Scientist: The target is the PpiC domain of foldase protein PrsA 2 from Listeria monocytogenes serovar 1/2a.

Target sequence: QPDITVSHILVADENKAKEVEQKLKDGEKFADLAKEYSTDTATKDNGGQLAPFGPGKMDPAFEKAAYALKNKGDISAPVKTQYGYHIIQMDK

Starting minibinder: SLEKKLGNMSEEEKKEFIKNYKKVLEVIKKSKNSEEAIKRVLKKIKDPKILKRLFYKIYGGPINKDLSLEEVAKSVIEFVKREIKKEQ

Predicted structure:
Amino acid sequence: QPDITVSHILVADENKAKEVEQKLKDGEKFADLAKEYSTDTATKDNGGQLAPFGPGKMDPAFEKAAYALKNKGDISAPVKTQYGYHIIQMDK
Amino acid sequence: SLEKKLGNMSEEEKKEFIKNYKKVLEVIKKSKNSEEAIKRVLKKIKDPKILKRLFYKIYGGPINKDLSLEEVAKSVIEFVKREIKKEQ
């Protein structure tokens, strides 16, 4: 598996994740929602973007969802990890 | 930037971050090489949860819980070394 670059929005609970999902469906920009909603202080002010990573670096559920995204701009369903719920966007 | 990351933390998070950042900085100054620095960081920051939180505040994302503490420490050391270089 090659390295990928994704952005994410991390929220504390499932209801907040569903709220972010609905706002994305309503056309709000991922970067704006990352700044407003994400609890990941390292990435929230940079559109939620993570450094490129390969297999084994991140939580397995997070990686599975990230690698399942095919096209730039594809967005995952909420993914649960020990940190909360993530919404993931494929970057390029 | 370090300043931007600090600005996004609560006061409690910031206090913990700064305390442990300073420990890593001190280790870097006293260590001859990366292997020694890693061992010293692991001795100074004995609680793995604290070291992983430090990593998380620097890099973000949901780190694999099974990463070795050596890999985590190495990454934190690398970040602090880059910050030192920026001030020179």

Colleague: All the structures and effects on binding we discuss are computer predictions, not laboratory measurements.

Scientist: What does the first step, Y59T in the binder's fourth helix, do?

Colleague: It scores below the starting design, which remains the incumbent. Tyr59 only grazes target Ala42, Thr43 and Leu50, whereas threonine rests against target Ala51 and forms a backbone hydrogen bond with it. These added contacts don't explain the decline.

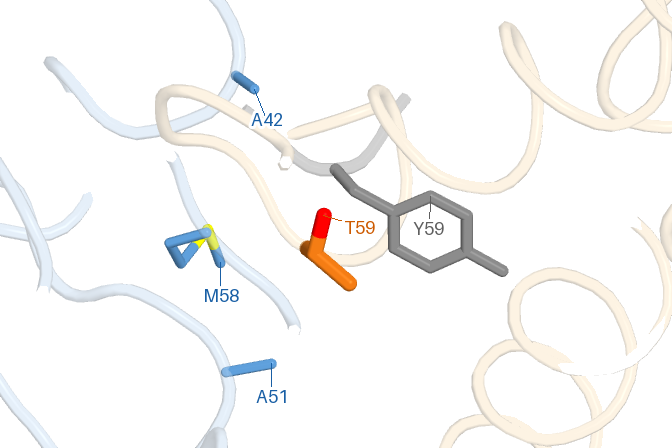
Y59T, with the old side chain gray, the new one orange, and target Ala42, Ala51 and Met58 blue. The close-ups each come from a single predicted structure, whose polar contacts are dashed; some don't hold up in repeat predictions, and the text doesn't count them.

Scientist: What about P62W and I63N together, in the following loop?

Colleague: The calculation strongly disfavors the pair. Binder Pro62 nestles against target Asp59, Phe62, Thr81, Tyr83 and His86 and shares a backbone hydrogen bond with Asp59, while Ile63 makes little contact. Afterward, the binder cannot be placed reliably. Tryptophan may be too bulky here, but neither substitution is isolated.

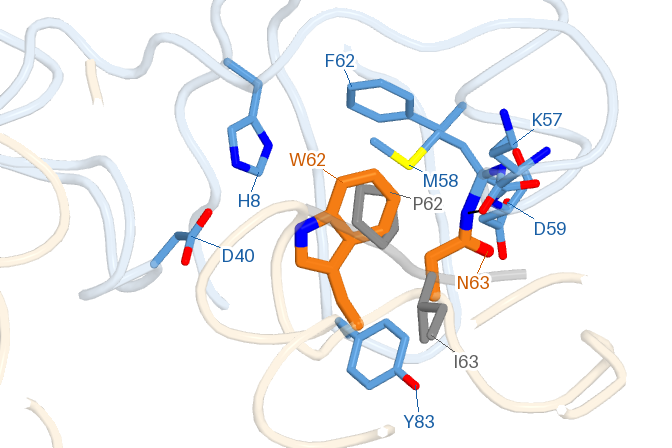
P62W and I63N, with target His8, Asp40, Lys57, Met58, Asp59, Phe62 and Tyr83.

Scientist: And L67T, farther along that loop?

Colleague: It scores about level with the incumbent and isn't kept. Leucine lies against target Lys57, while threonine only brushes it and Gly56. Binder Asn64 gains a hydrogen bond to the target's Met58 backbone, which may compensate.

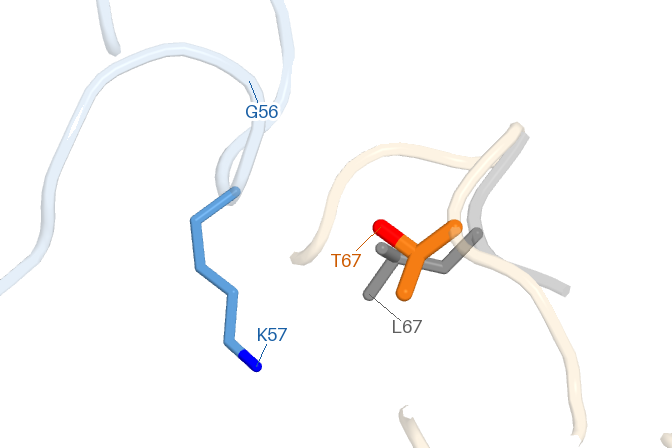
L67T, with target Gly56 and Lys57.

Scientist: How does N64S fare in the same loop?

Colleague: It is favored and becomes the incumbent. Serine keeps the backbone hydrogen bond with target Lys57 and the contact with Met58, but loses asparagine's bond to the Gly56 backbone. The contacts offer no clear reason for the gain.

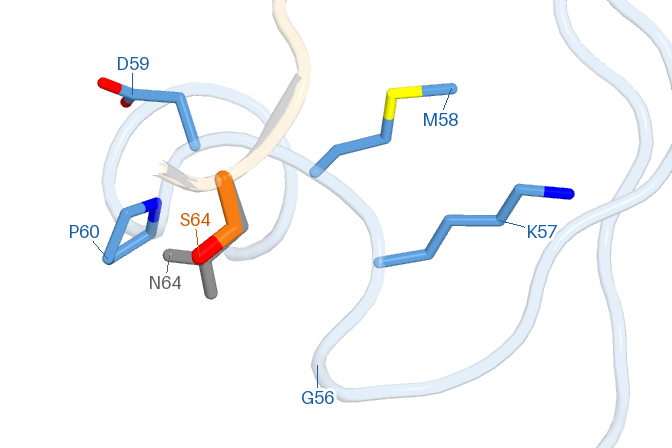
N64S, with target Gly56, Lys57, Met58, Asp59 and Pro60.

Scientist: What happens with K5E in the first helix?

Colleague: It scores far below the incumbent. Binder Lys5 hydrogen-bonds to the backbone of target Ala42; with glutamate, no dependable binding arrangement emerges. Glutamate cannot donate that bond, and its charge may be unwelcome near target Asp40 and Asp45.

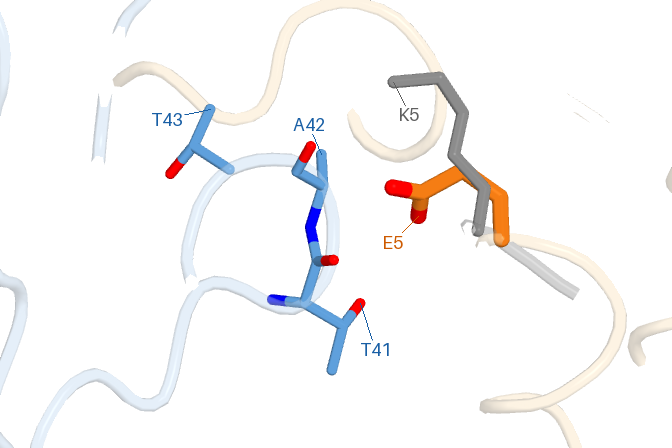
K5E, with target Thr41, Ala42 and Thr43.

Scientist: And Y56N, in the fourth helix?

Colleague: The calculation slightly favors it, so it is carried forward. Tyrosine leans on target Tyr83, whereas asparagine only skims Asp40, Ala42 and Tyr83. Binder Asn8 also gains contact with target Lys44 and loses its hydrogen bond to Thr41. The aromatic ring seems dispensable.

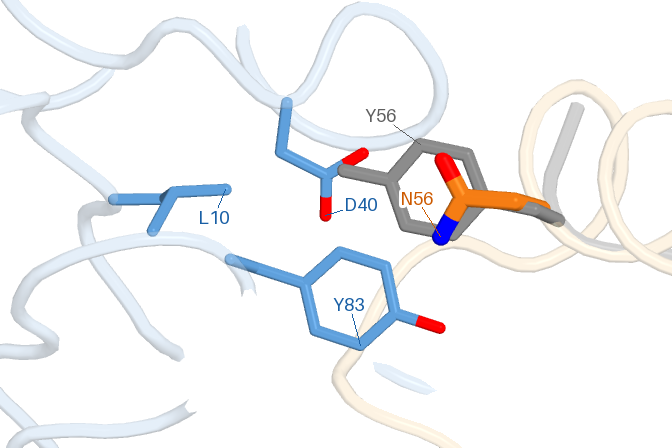
Y56N, with target Leu10, Asp40 and Tyr83.

Scientist: What does the loop substitution I63M do?

Colleague: It scores above the incumbent and replaces it. Both side chains make only glancing contact with target Lys57, Met58, Asp59 and Tyr83, so the benefit may be indirect. Binder Tyr59 gains a backbone hydrogen bond with target Ala51, and binder Phe55 meets target Met58, though binder Asn8 and Pro62 lose some contacts.

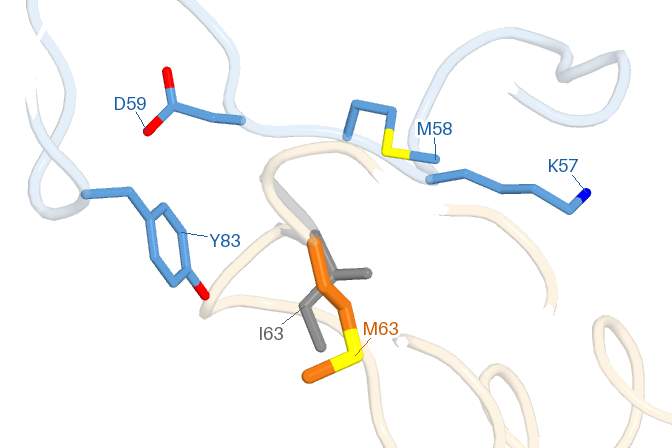
I63M, with target Lys57, Met58, Asp59 and Tyr83.

Scientist: Back in the first helix, how about K5I?

Colleague: It is heavily disfavored. The hydrogen bond to the target's Ala42 backbone goes, and isoleucine finds no lasting contact. Binder Asn8 bonds to Ala42 instead but lets go of target Asp45. Together with K5E, this suggests that position 5 needs a long hydrogen-bond donor or a positive charge.

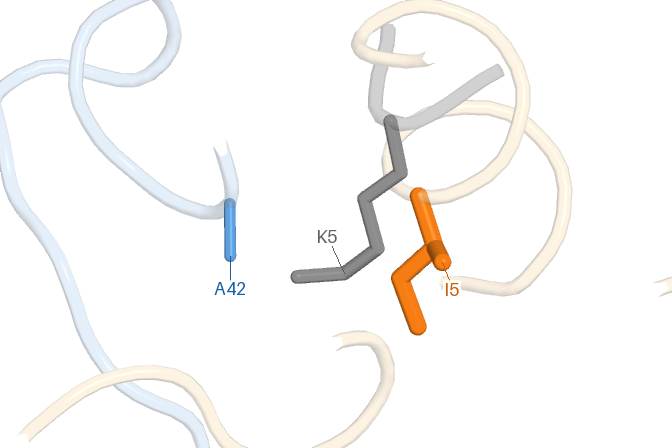
K5I, with target Ala42.

Scientist: Suppose N8E, in a loop, comes with Y59K?

Colleague: That design scores far below the incumbent. Beforehand, binder Asn8 hydrogen-bonds to target Asp45, and binder Tyr59 sits against target Ala51, Lys57 and Met58. Afterward, the binder's placement is uncertain. Glutamate could repel Asp45 and lysine could repel Lys57, but their effects can't be separated.

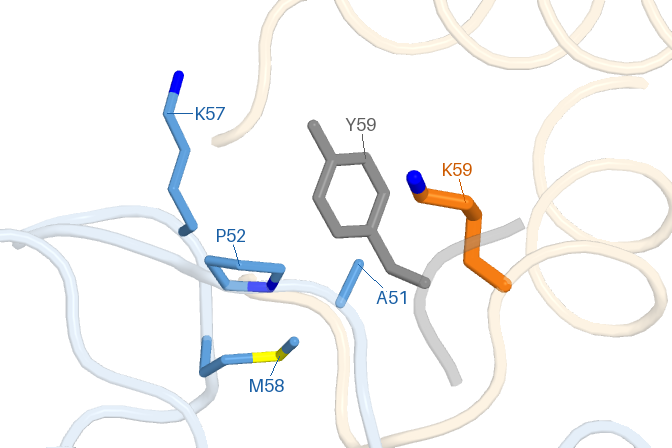
Y59K, with target Ala51, Pro52, Lys57 and Met58.

Scientist: What about S64N, which restores the original loop residue?

Colleague: It is slightly favored and becomes the incumbent. The hydrogen bond to the target's Gly56 backbone returns, while the Lys57 and Met58 contacts persist. Since serine was favored earlier, that bond alone can't explain both results. The preference may depend on the intervening Y56N and I63M.

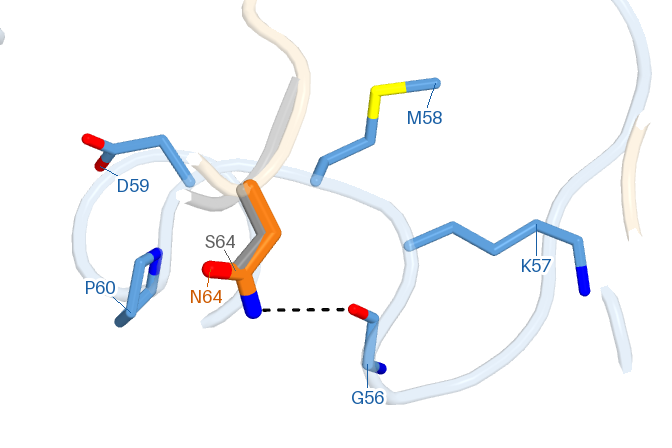
S64N, with target Gly56, Lys57, Met58, Asp59 and Pro60.

Scientist: How does L67D turn out?

Colleague: The calculation disfavors it by a wide margin. Leucine rests on target Lys57, and although aspartate might be expected to pair with that lysine, no trustworthy complex is predicted. Threonine was tolerated, so the trouble may be introducing a charge rather than losing leucine.

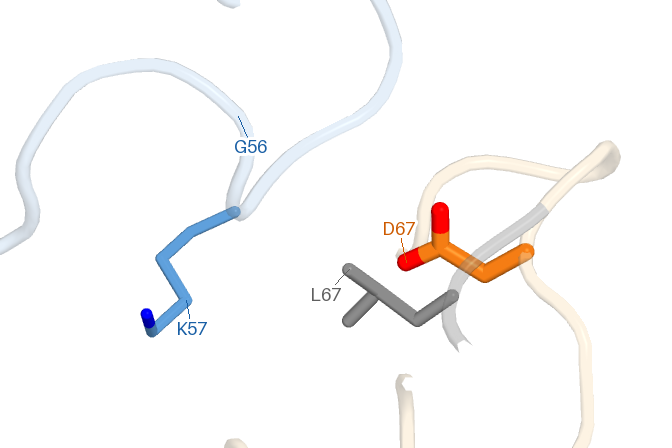
L67D, with target Gly56 and Lys57.

Scientist: And E78W, in the fifth helix?

Colleague: It scores far below the incumbent. Binder Glu78 forms a salt bridge with target Lys57, whereas tryptophan merely grazes target Asp3 and Pro52. Binder Arg82 also loses its hydrogen bond to the Pro52 backbone, resting against that residue instead. Losing these polar links probably accounts for the drop.

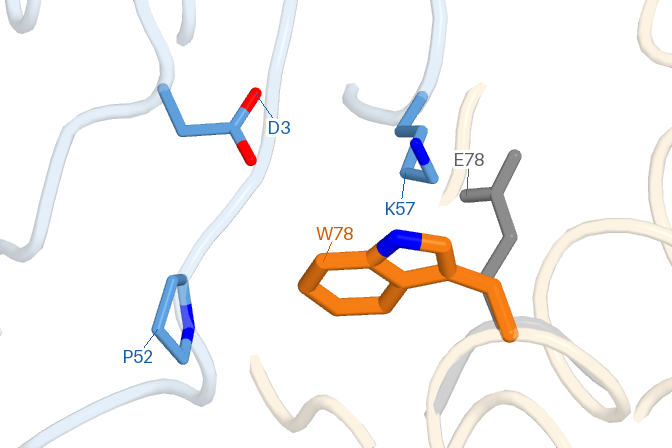
E78W, with target Asp3, Pro52 and Lys57.

Scientist: What comes of G60Y, just after the fourth helix?

Colleague: This step is strongly disfavored. Glycine hardly engages the target, while tyrosine presses against its Ala42, Thr43 and Leu50. Other contacts appear too, but binder Tyr59 loses its backbone bond with target Ala51 and its contact with target Lys57, and binder Phe55 leaves target Met58. The added bulk may displace its neighbors.

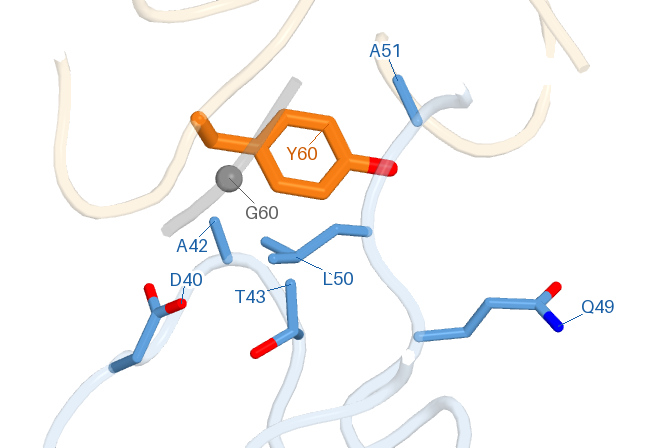
G60Y, with target Asp40, Ala42, Thr43, Gln49, Leu50 and Ala51.

Scientist: How about K5R with K57R, in the binder's first and fourth helices?

Colleague: Together they score above the incumbent, and both are kept. In that incumbent, binder Lys5 only brushes target Ala42, and binder Lys57 only brushes target Thr41 and Ala42. Now Arg5 hydrogen-bonds to the target's Gln49 backbone, while Arg57 bonds to its Thr41 backbone and lies against Ala42. Arginine's reach and multiple donors plausibly suit these carbonyls, though neither substitution can take the credit alone.

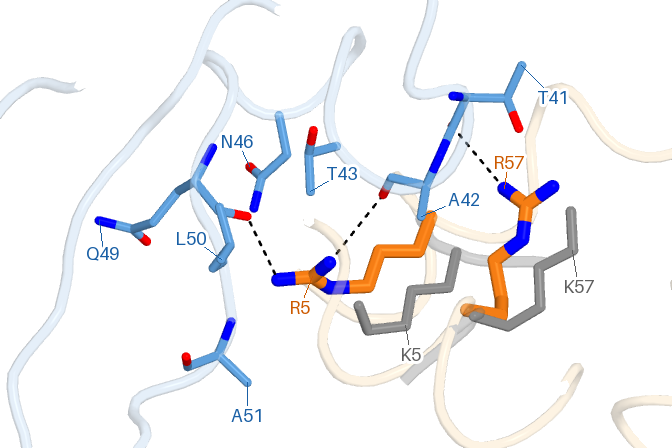
K5R and K57R, with target Thr41, Ala42, Thr43, Asn46, Gln49, Leu50 and Ala51.

Scientist: What does Y59M do?

Colleague: It is sharply disfavored. Methionine keeps tyrosine's backbone bond with target Ala51 and its contacts with Ala51 and Met58, but not with target Lys57. Despite some new contacts elsewhere, binder Glu78 loses its salt bridge to that lysine, and binder Phe55 parts from Met58. The tyrosine ring may help organize this patch.

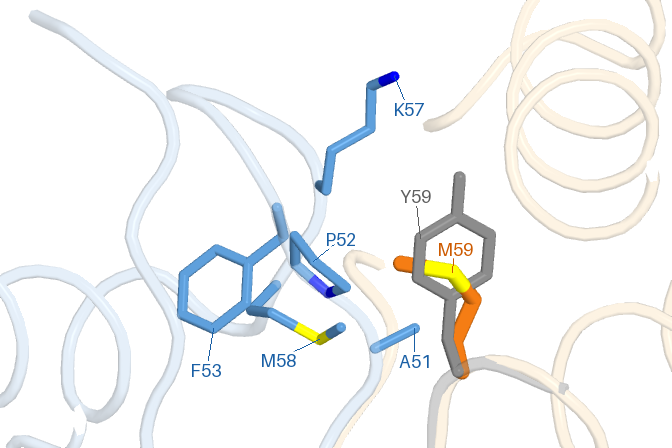
Y59M, with target Ala51, Pro52, Phe53, Lys57 and Met58.

Scientist: Which design comes out best overall?

Colleague: The one carrying K5R, Y56N, K57R and I63M, with Asn64 restored. It scores far above the start, and its interface is predicted with confidence.

Final sequence: SLEKRLGNMSEEEKKEFIKNYKKVLEVIKKSKNSEEAIKRVLKKIKDPKILKRLFNRIYGGPMNKDLSLEEVAKSVIEFVKREIKKEQ

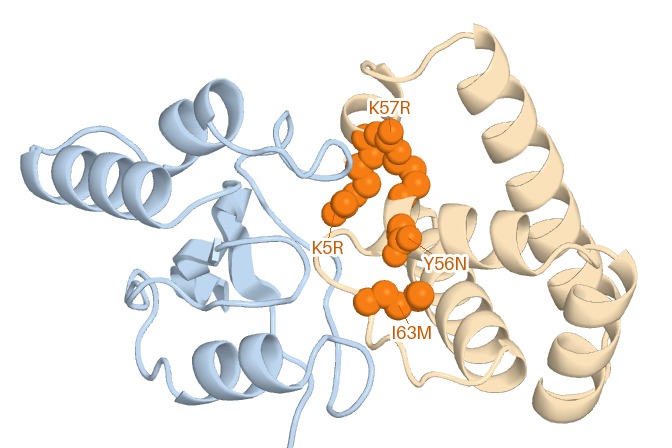
The final complex, with the target pale blue, the binder pale orange, and side chains that differ from the start as orange spheres.

Scientist: So what does this target want from a binder?

Colleague: The predictions favor surrounding target Lys57 and Met58 with the binder's aromatic Phe55 and Tyr59, an uncharged residue at 67, and Glu78 for the salt bridge. In the binder's loop, they favor glycine at 60, methionine at 63, and Pro62 against target Phe62, Tyr83 and His86. Backbone hydrogen bonds tie binder Gly61, Pro62 and Asn64 to target Asp40, Asp59 and Lys57, respectively, and serine also serves at 64.

Around this core, the favored design offers hydrogen-bond donors: Arg5 and Arg57, favored as a pair, reach the target's backbone, Asn8 meets target Asp45, and Arg82 engages target Asp3 and Pro52. The calculations argue against glutamate or isoleucine at binder position 5, aspartate at 67, large rings at 60, 78 and possibly 62, and replacing Tyr59. Added contacts are no guarantee of better predicted binding, especially when they disturb those around target Lys57.